# Designing a minibinder for a nucleotidyl transferase domain protein

The target is a polymerase nucleotidyl transferase domain-containing protein from Synechococcales.

Target sequence: MVSLLPGEPSGHQNGSMTSTTASKPIEPRLAGMVAGIRQLIPAADVRLFGSRARGDGRADSDVDLLITVPDAWLAQRDRFGLLADLWGAVAQPDLSVDLVLHSSSEVARRAKEPGSLVYEAMREGVLLDGQA

Starting binder: MSERKRKAKELLEIIEEVLKDPEIMKQLSPKMRRYLELMYKALKEHGFLPKEIREVLDEFKRMPKSLVSKIIFAQEVVKAFEDDKSFKDEDFQ

All structures and outcomes here are computed, not measured, and reflect how a prediction model rates each variant's interface.

## The target's acidic patch and neighboring helix

Problem: Binder Met32, resting on target Asp98, becomes Arg. Binder Lys79, which hydrogen-bonds to target Leu99's backbone and touches Val100 and Leu117, becomes Asn. How does this candidate fare?

Solution: It ranks better and becomes the running best. Arg32 forms salt bridges with target Asp62, Asp64 and Asp98, while Asn79 keeps the backbone bond and Leu117 contact. Matching the acidic patch with a positive charge probably helps, though neither swap is tested alone.

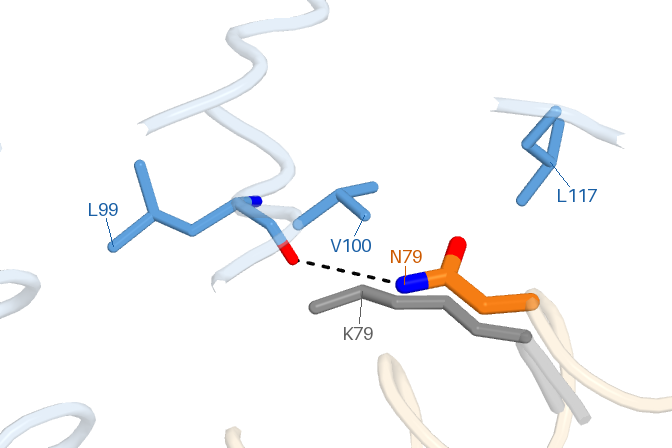
Lys79 to Asn, with the old side chain gray, the new orange, and target Leu99, Val100 and Leu117 blue. These views use one predicted model apiece and draw its polar contacts as dashes; a bond that most other predictions lack is treated as absent in the text.

Problem: Binder Val68 touches target Ala84 and Trp87; binder Glu76 pairs with target Arg79 and touches Leu83. What follows from Val68 to Thr with Glu76 to Ser?

Solution: The candidate ranks far worse, with no reliable placement. Adding polarity at a hydrophobic contact and removing a salt bridge could both contribute.

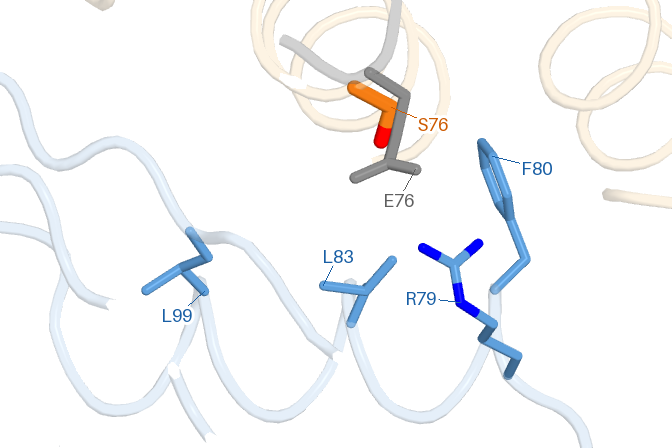
Glu76 to Ser, overlaid on the earlier pose, with target Arg79, Phe80, Leu83 and Leu99.

Problem: Binder Ser29, grazing target Asp62 and Ser96, becomes Asp. Binder Arg32, bridging the acidic patch, becomes His. What happens?

Solution: The predicted effect is strongly negative, and the pose is uncertain. The patch may repel Asp29, while short, mostly neutral histidine probably cannot replace arginine.

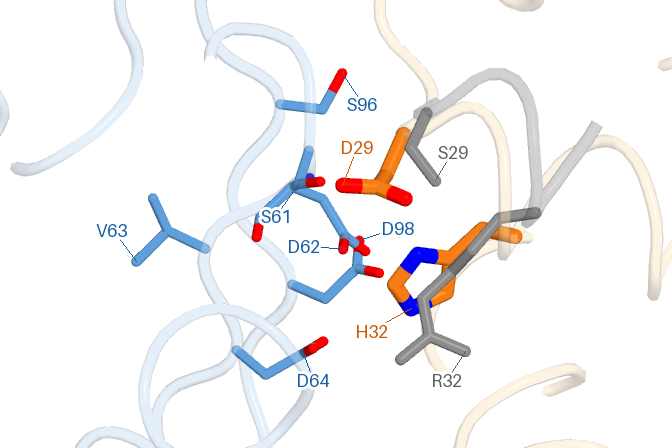
Arg32 to His and Ser29 to Asp, overlaid on the earlier pose, with target Asp62, Asp64 and Asp98.

Problem: Binder Gln75 hydrogen-bonds to target Val97's backbone; binder Asp83 touches target Ser116 and Leu117, bonding to the latter's backbone. What about Gln75 to Ile with Asp83 to Tyr?

Solution: This comes out far behind in the prediction, without a dependable pose. Isoleucine's side chain cannot hydrogen-bond, and tyrosine may be too bulky here.

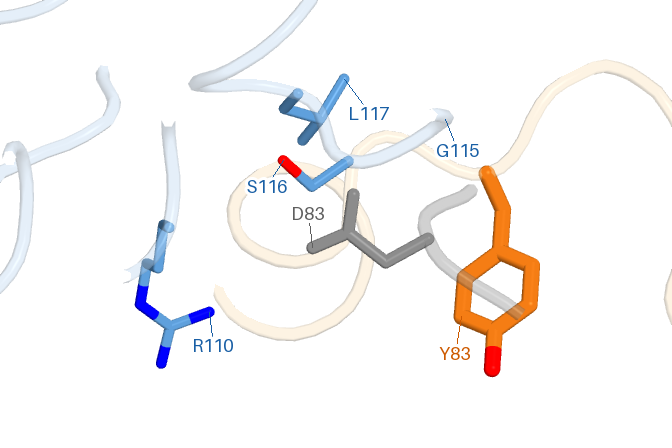
Asp83 to Tyr, overlaid on the earlier pose, with target Arg110, Ser116 and Leu117.

## Around target Phe80 and Trp87

Problem: Binder Glu59, paired with target Arg79 and touching Phe80, becomes Arg. Binder Gln75, bonded to target Val97, becomes Asp. How does this rank?

Solution: Far worse, and the model cannot settle the binder's position. Arg59 may repel target Arg79, and aspartate lacks glutamine's reach and hydrogen-bond donor.

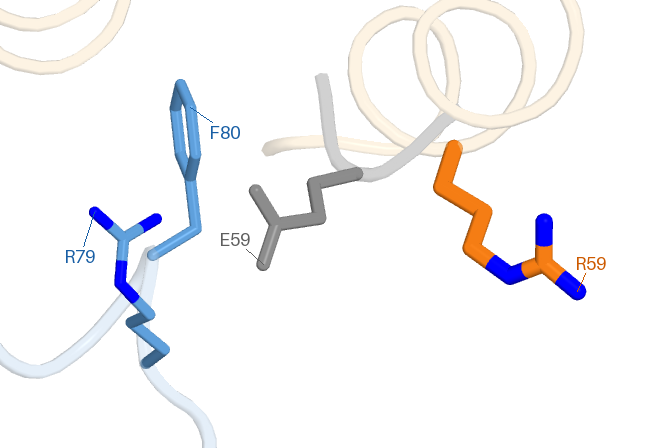
Glu59 to Arg, overlaid on the earlier pose, with target Arg79 and Phe80.

Problem: Binder Gln27 and Ile71 both lie against target Trp87. What do Gln27 to Met and Ile71 to Lys do?

Solution: A much weaker binder is expected, with no trustworthy pose. Burying lysine's charge at a hydrophobic contact is one plausible cost.

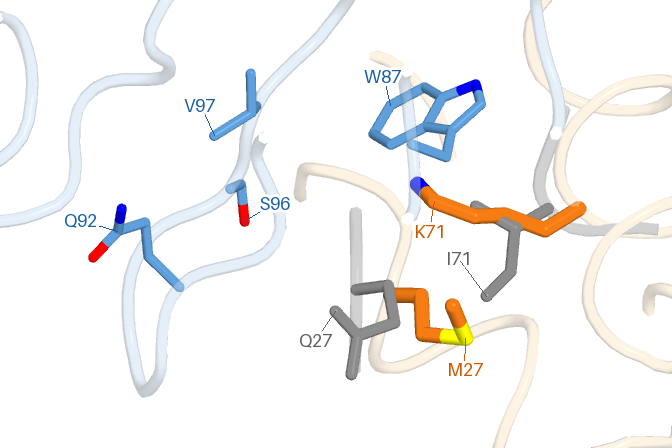
Ile71 to Lys and Gln27 to Met, with target Trp87, Gln92, Ser96 and Val97.

Problem: Binder Ile72, nestled among target Phe80, Leu83, Ala84 and Trp87, becomes Tyr. Binder Asn79, contacting target Leu99 and Leu117, reverts to Lys. What results?

Solution: The candidate ranks far worse, and its placement is doubtful. Since the starting design accommodates Lys79, crowding by tyrosine seems the likelier cause.

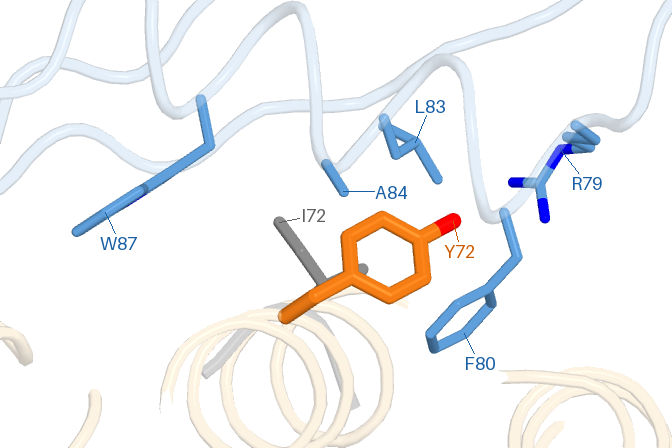
Ile72 to Tyr, overlaid on the earlier pose, with target Phe80, Leu83, Ala84 and Trp87.

Problem: In that same hydrophobic site, binder Ile72 becomes Val, while binder Glu59, contacting target Arg79 and Phe80, becomes Gly. What is the effect?

Solution: The predicted effect is positive, and both swaps enter the running best. Val72 keeps target Phe80, Leu83 and Ala84 but loses Trp87. Gly59 only brushes target Phe80, and binder Arg32 loses its bridge to target Asp64. These reduced contacts do not explain the gain.

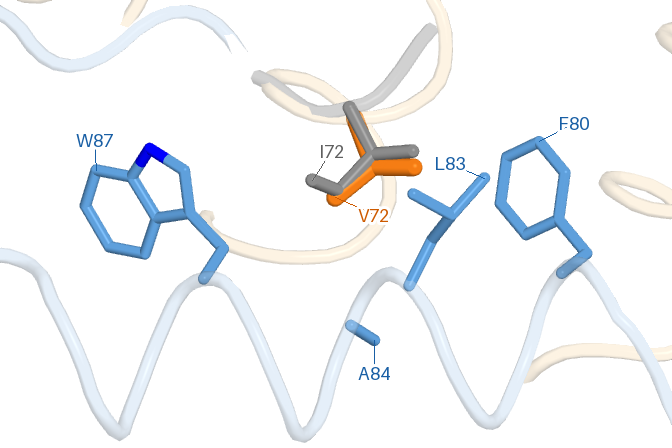
Ile72 to Val, with target Phe80, Leu83, Ala84 and Trp87.

Problem: Binder Gln27 rests on target Trp87; binder Glu76 pairs with target Arg79 and touches Leu83. How does Gln27 to Tyr with Glu76 to Lys fare?

Solution: It falls far behind in the prediction and docks unconvincingly. Lys76 probably repels target Arg79, and tyrosine may crowd Trp87.

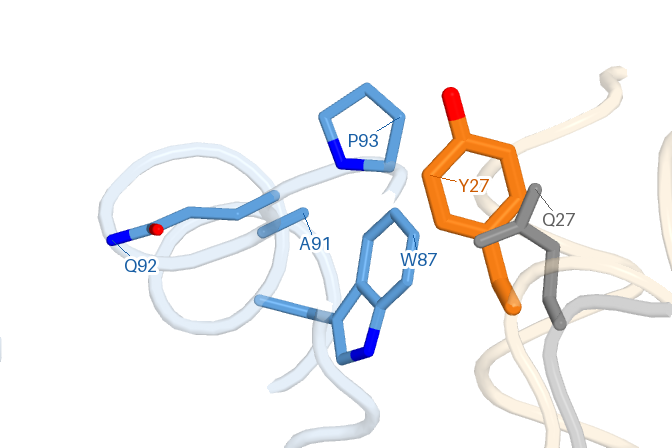
Gln27 to Tyr, with target Trp87, Ala91, Gln92 and Pro93.

## The Leu117 edge and the central face

Problem: Binder Arg32, paired with target Asp98, becomes Gln. Binder Glu82, touching target Leu117, becomes Asp. What is predicted?

Solution: A much weaker binder is expected, with no secure pose. Losing the positive charge at the acidic patch is a likely cause, although Asp82's shorter reach may also matter.

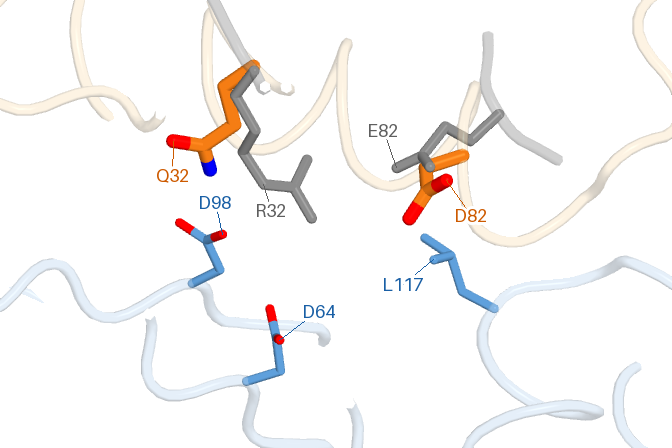
Arg32 to Gln and Glu82 to Asp, overlaid on the earlier pose, with target Asp64, Asp98 and Leu117.

Problem: Binder Phe60 lies against target Phe80, and binder Lys85 grazes target Glu113. Where does Phe60 to Tyr with Lys85 to Leu rank?

Solution: About level, so the running best stays. Tyr60 keeps the Phe80 contact, Leu85 finds no lasting partner, and binder Ser29 settles against target Asp62. Either aromatic ring appears adequate, and Lys85's charge seems dispensable.

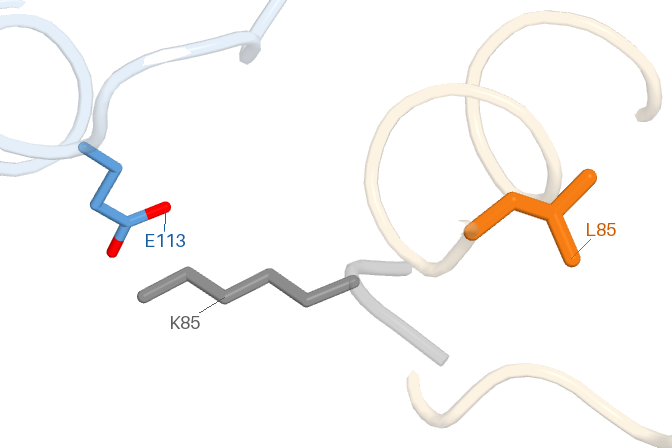
Lys85 to Leu, with target Glu113.

Problem: Binder Gln27, against target Trp87, becomes Lys. Binder Ala80, without a consistent target contact, becomes Leu. What follows?

Solution: The predicted effect is sharply negative, leaving the pose unresolved. Lysine may suit Trp87 poorly, or leucine may disturb the binder's own packing; the contacts cannot decide.

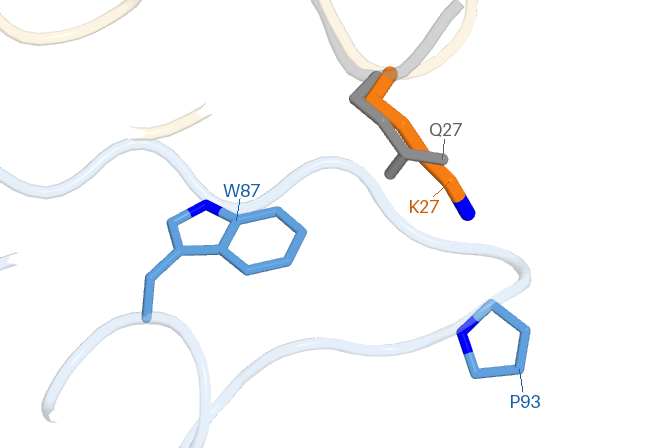
Gln27 to Lys, with target Trp87 and Pro93.

Problem: Binder Ile71 touches target Trp87; binder Asp83 now pairs with target Arg110 while contacting Ser116 and Leu117. What about Ile71 to Leu with Asp83 to Lys?

Solution: This ranks far worse and lacks a credible placement. Reversing the charge beside target Arg110 looks more disruptive than exchanging similar hydrophobic residues, though either could contribute.

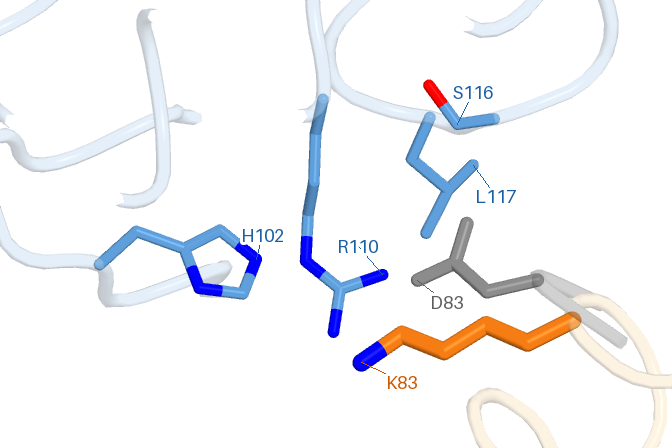
Asp83 to Lys, with target His102, Arg110, Ser116 and Leu117.

Problem: Binder Arg32, bridging to target Asp98, becomes Ala. Binder Lys85, skimming target Glu113, becomes Arg. How does the candidate compare?

Solution: It is expected to be a much weaker binder, and its orientation is uncertain. The swap at 85 conserves charge, so the missing Arg32 salt bridge is the likelier explanation.

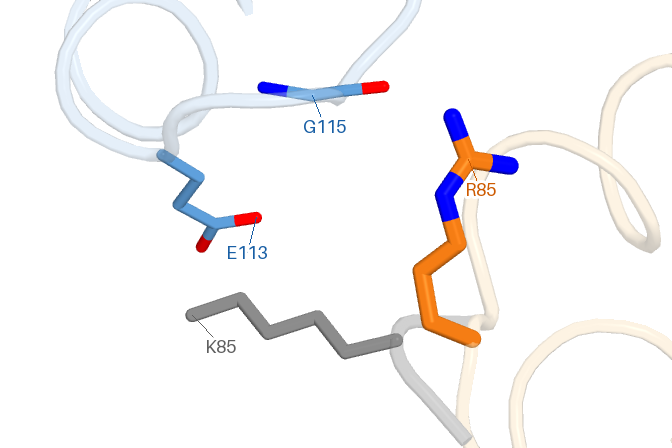
Lys85 to Arg, overlaid on the earlier pose, with target Glu113 and Gly115.

Problem: Binder Arg62 pairs with target Asp78, and binder Gln75 bonds to target Val97's backbone. What do Arg62 to Lys and Gln75 to Ala produce?

Solution: The candidate trails far behind in the prediction, with no firm pose. Lysine retains the charge, whereas alanine removes the hydrogen bond, suggesting that Gln75 matters.

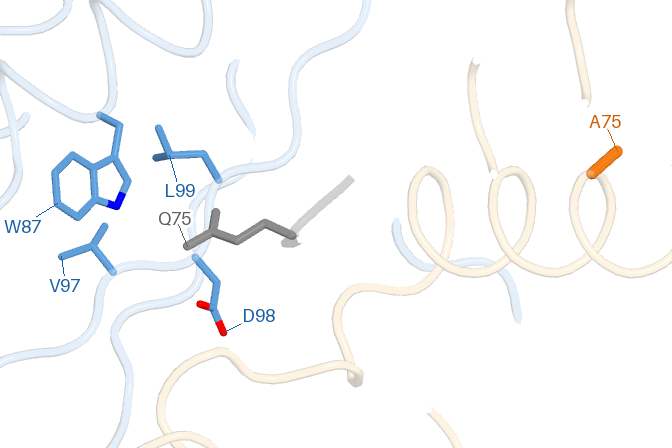
Gln75 to Ala, overlaid on the earlier pose, with target Trp87, Val97, Asp98 and Leu99.

Problem: Binder Lys31, currently without a steady target partner, becomes Arg. Binder Glu82, touching target Leu117, becomes His. What happens?

Solution: This comes out ahead in the prediction and becomes the running best. His82 keeps target Leu117 and hydrogen-bonds to Glu120, while Arg31 remains unengaged. Binder Ser29 gains contact with target Asp62, and binder Arg32 regains target Asp64, though binder Asp83 loses its packing against Leu117. Replacing an acid with a hydrogen-bond donor near target Glu120 plausibly helps, but the swaps are not separated.

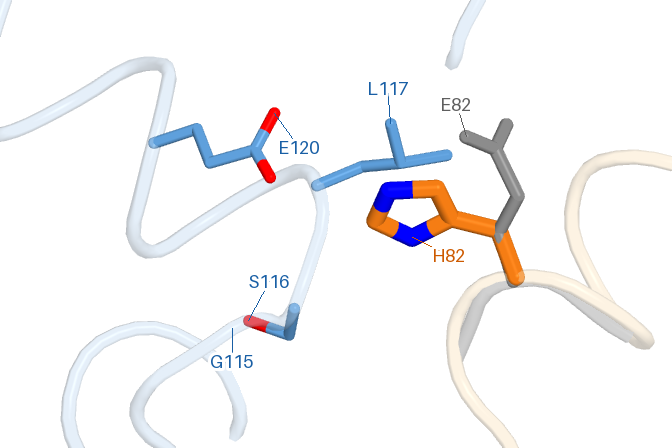
Glu82 to His, with target Gly115, Ser116, Leu117 and Glu120.

## The whole interface

The overall best carries Lys31 to Arg, Met32 to Arg, Glu59 to Gly, Ile72 to Val, Lys79 to Asn and Glu82 to His. It ranks far better than the start, with a confidently predicted interface.

Final binder: MSERKRKAKELLEIIEEVLKDPEIMKQLSPRRRRYLELMYKALKEHGFLPKEIREVLDGFKRMPKSLVSKIVFAQEVVNAFHDDKSFKDEDFQ

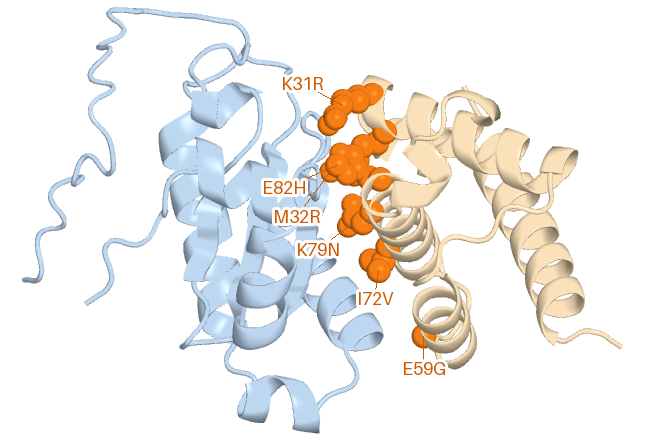
The final complex, with the target pale blue, the binder pale orange and changed side chains as orange spheres.

Because swaps come in pairs, preferences at single positions are inferences. The predictions favor binder Arg32 at the target's acidic patch, an aromatic at binder position 60, and modest hydrophobic side chains at 68, 71 and 72 against the target helix bearing Phe80 and Trp87. Binder Gln27 is best kept beside that tryptophan.

They also favor amides at binder 75 and 79 for bonding to the target strand's backbone, acids at binder 76 and 83 facing target Arg79 and Arg110, and binder His82 near target Glu120. They argue against removing Arg32's charge, adding an acid at binder 29, enlarging 72, making 68 or 71 polar, or placing positive charges opposite the target's arginines.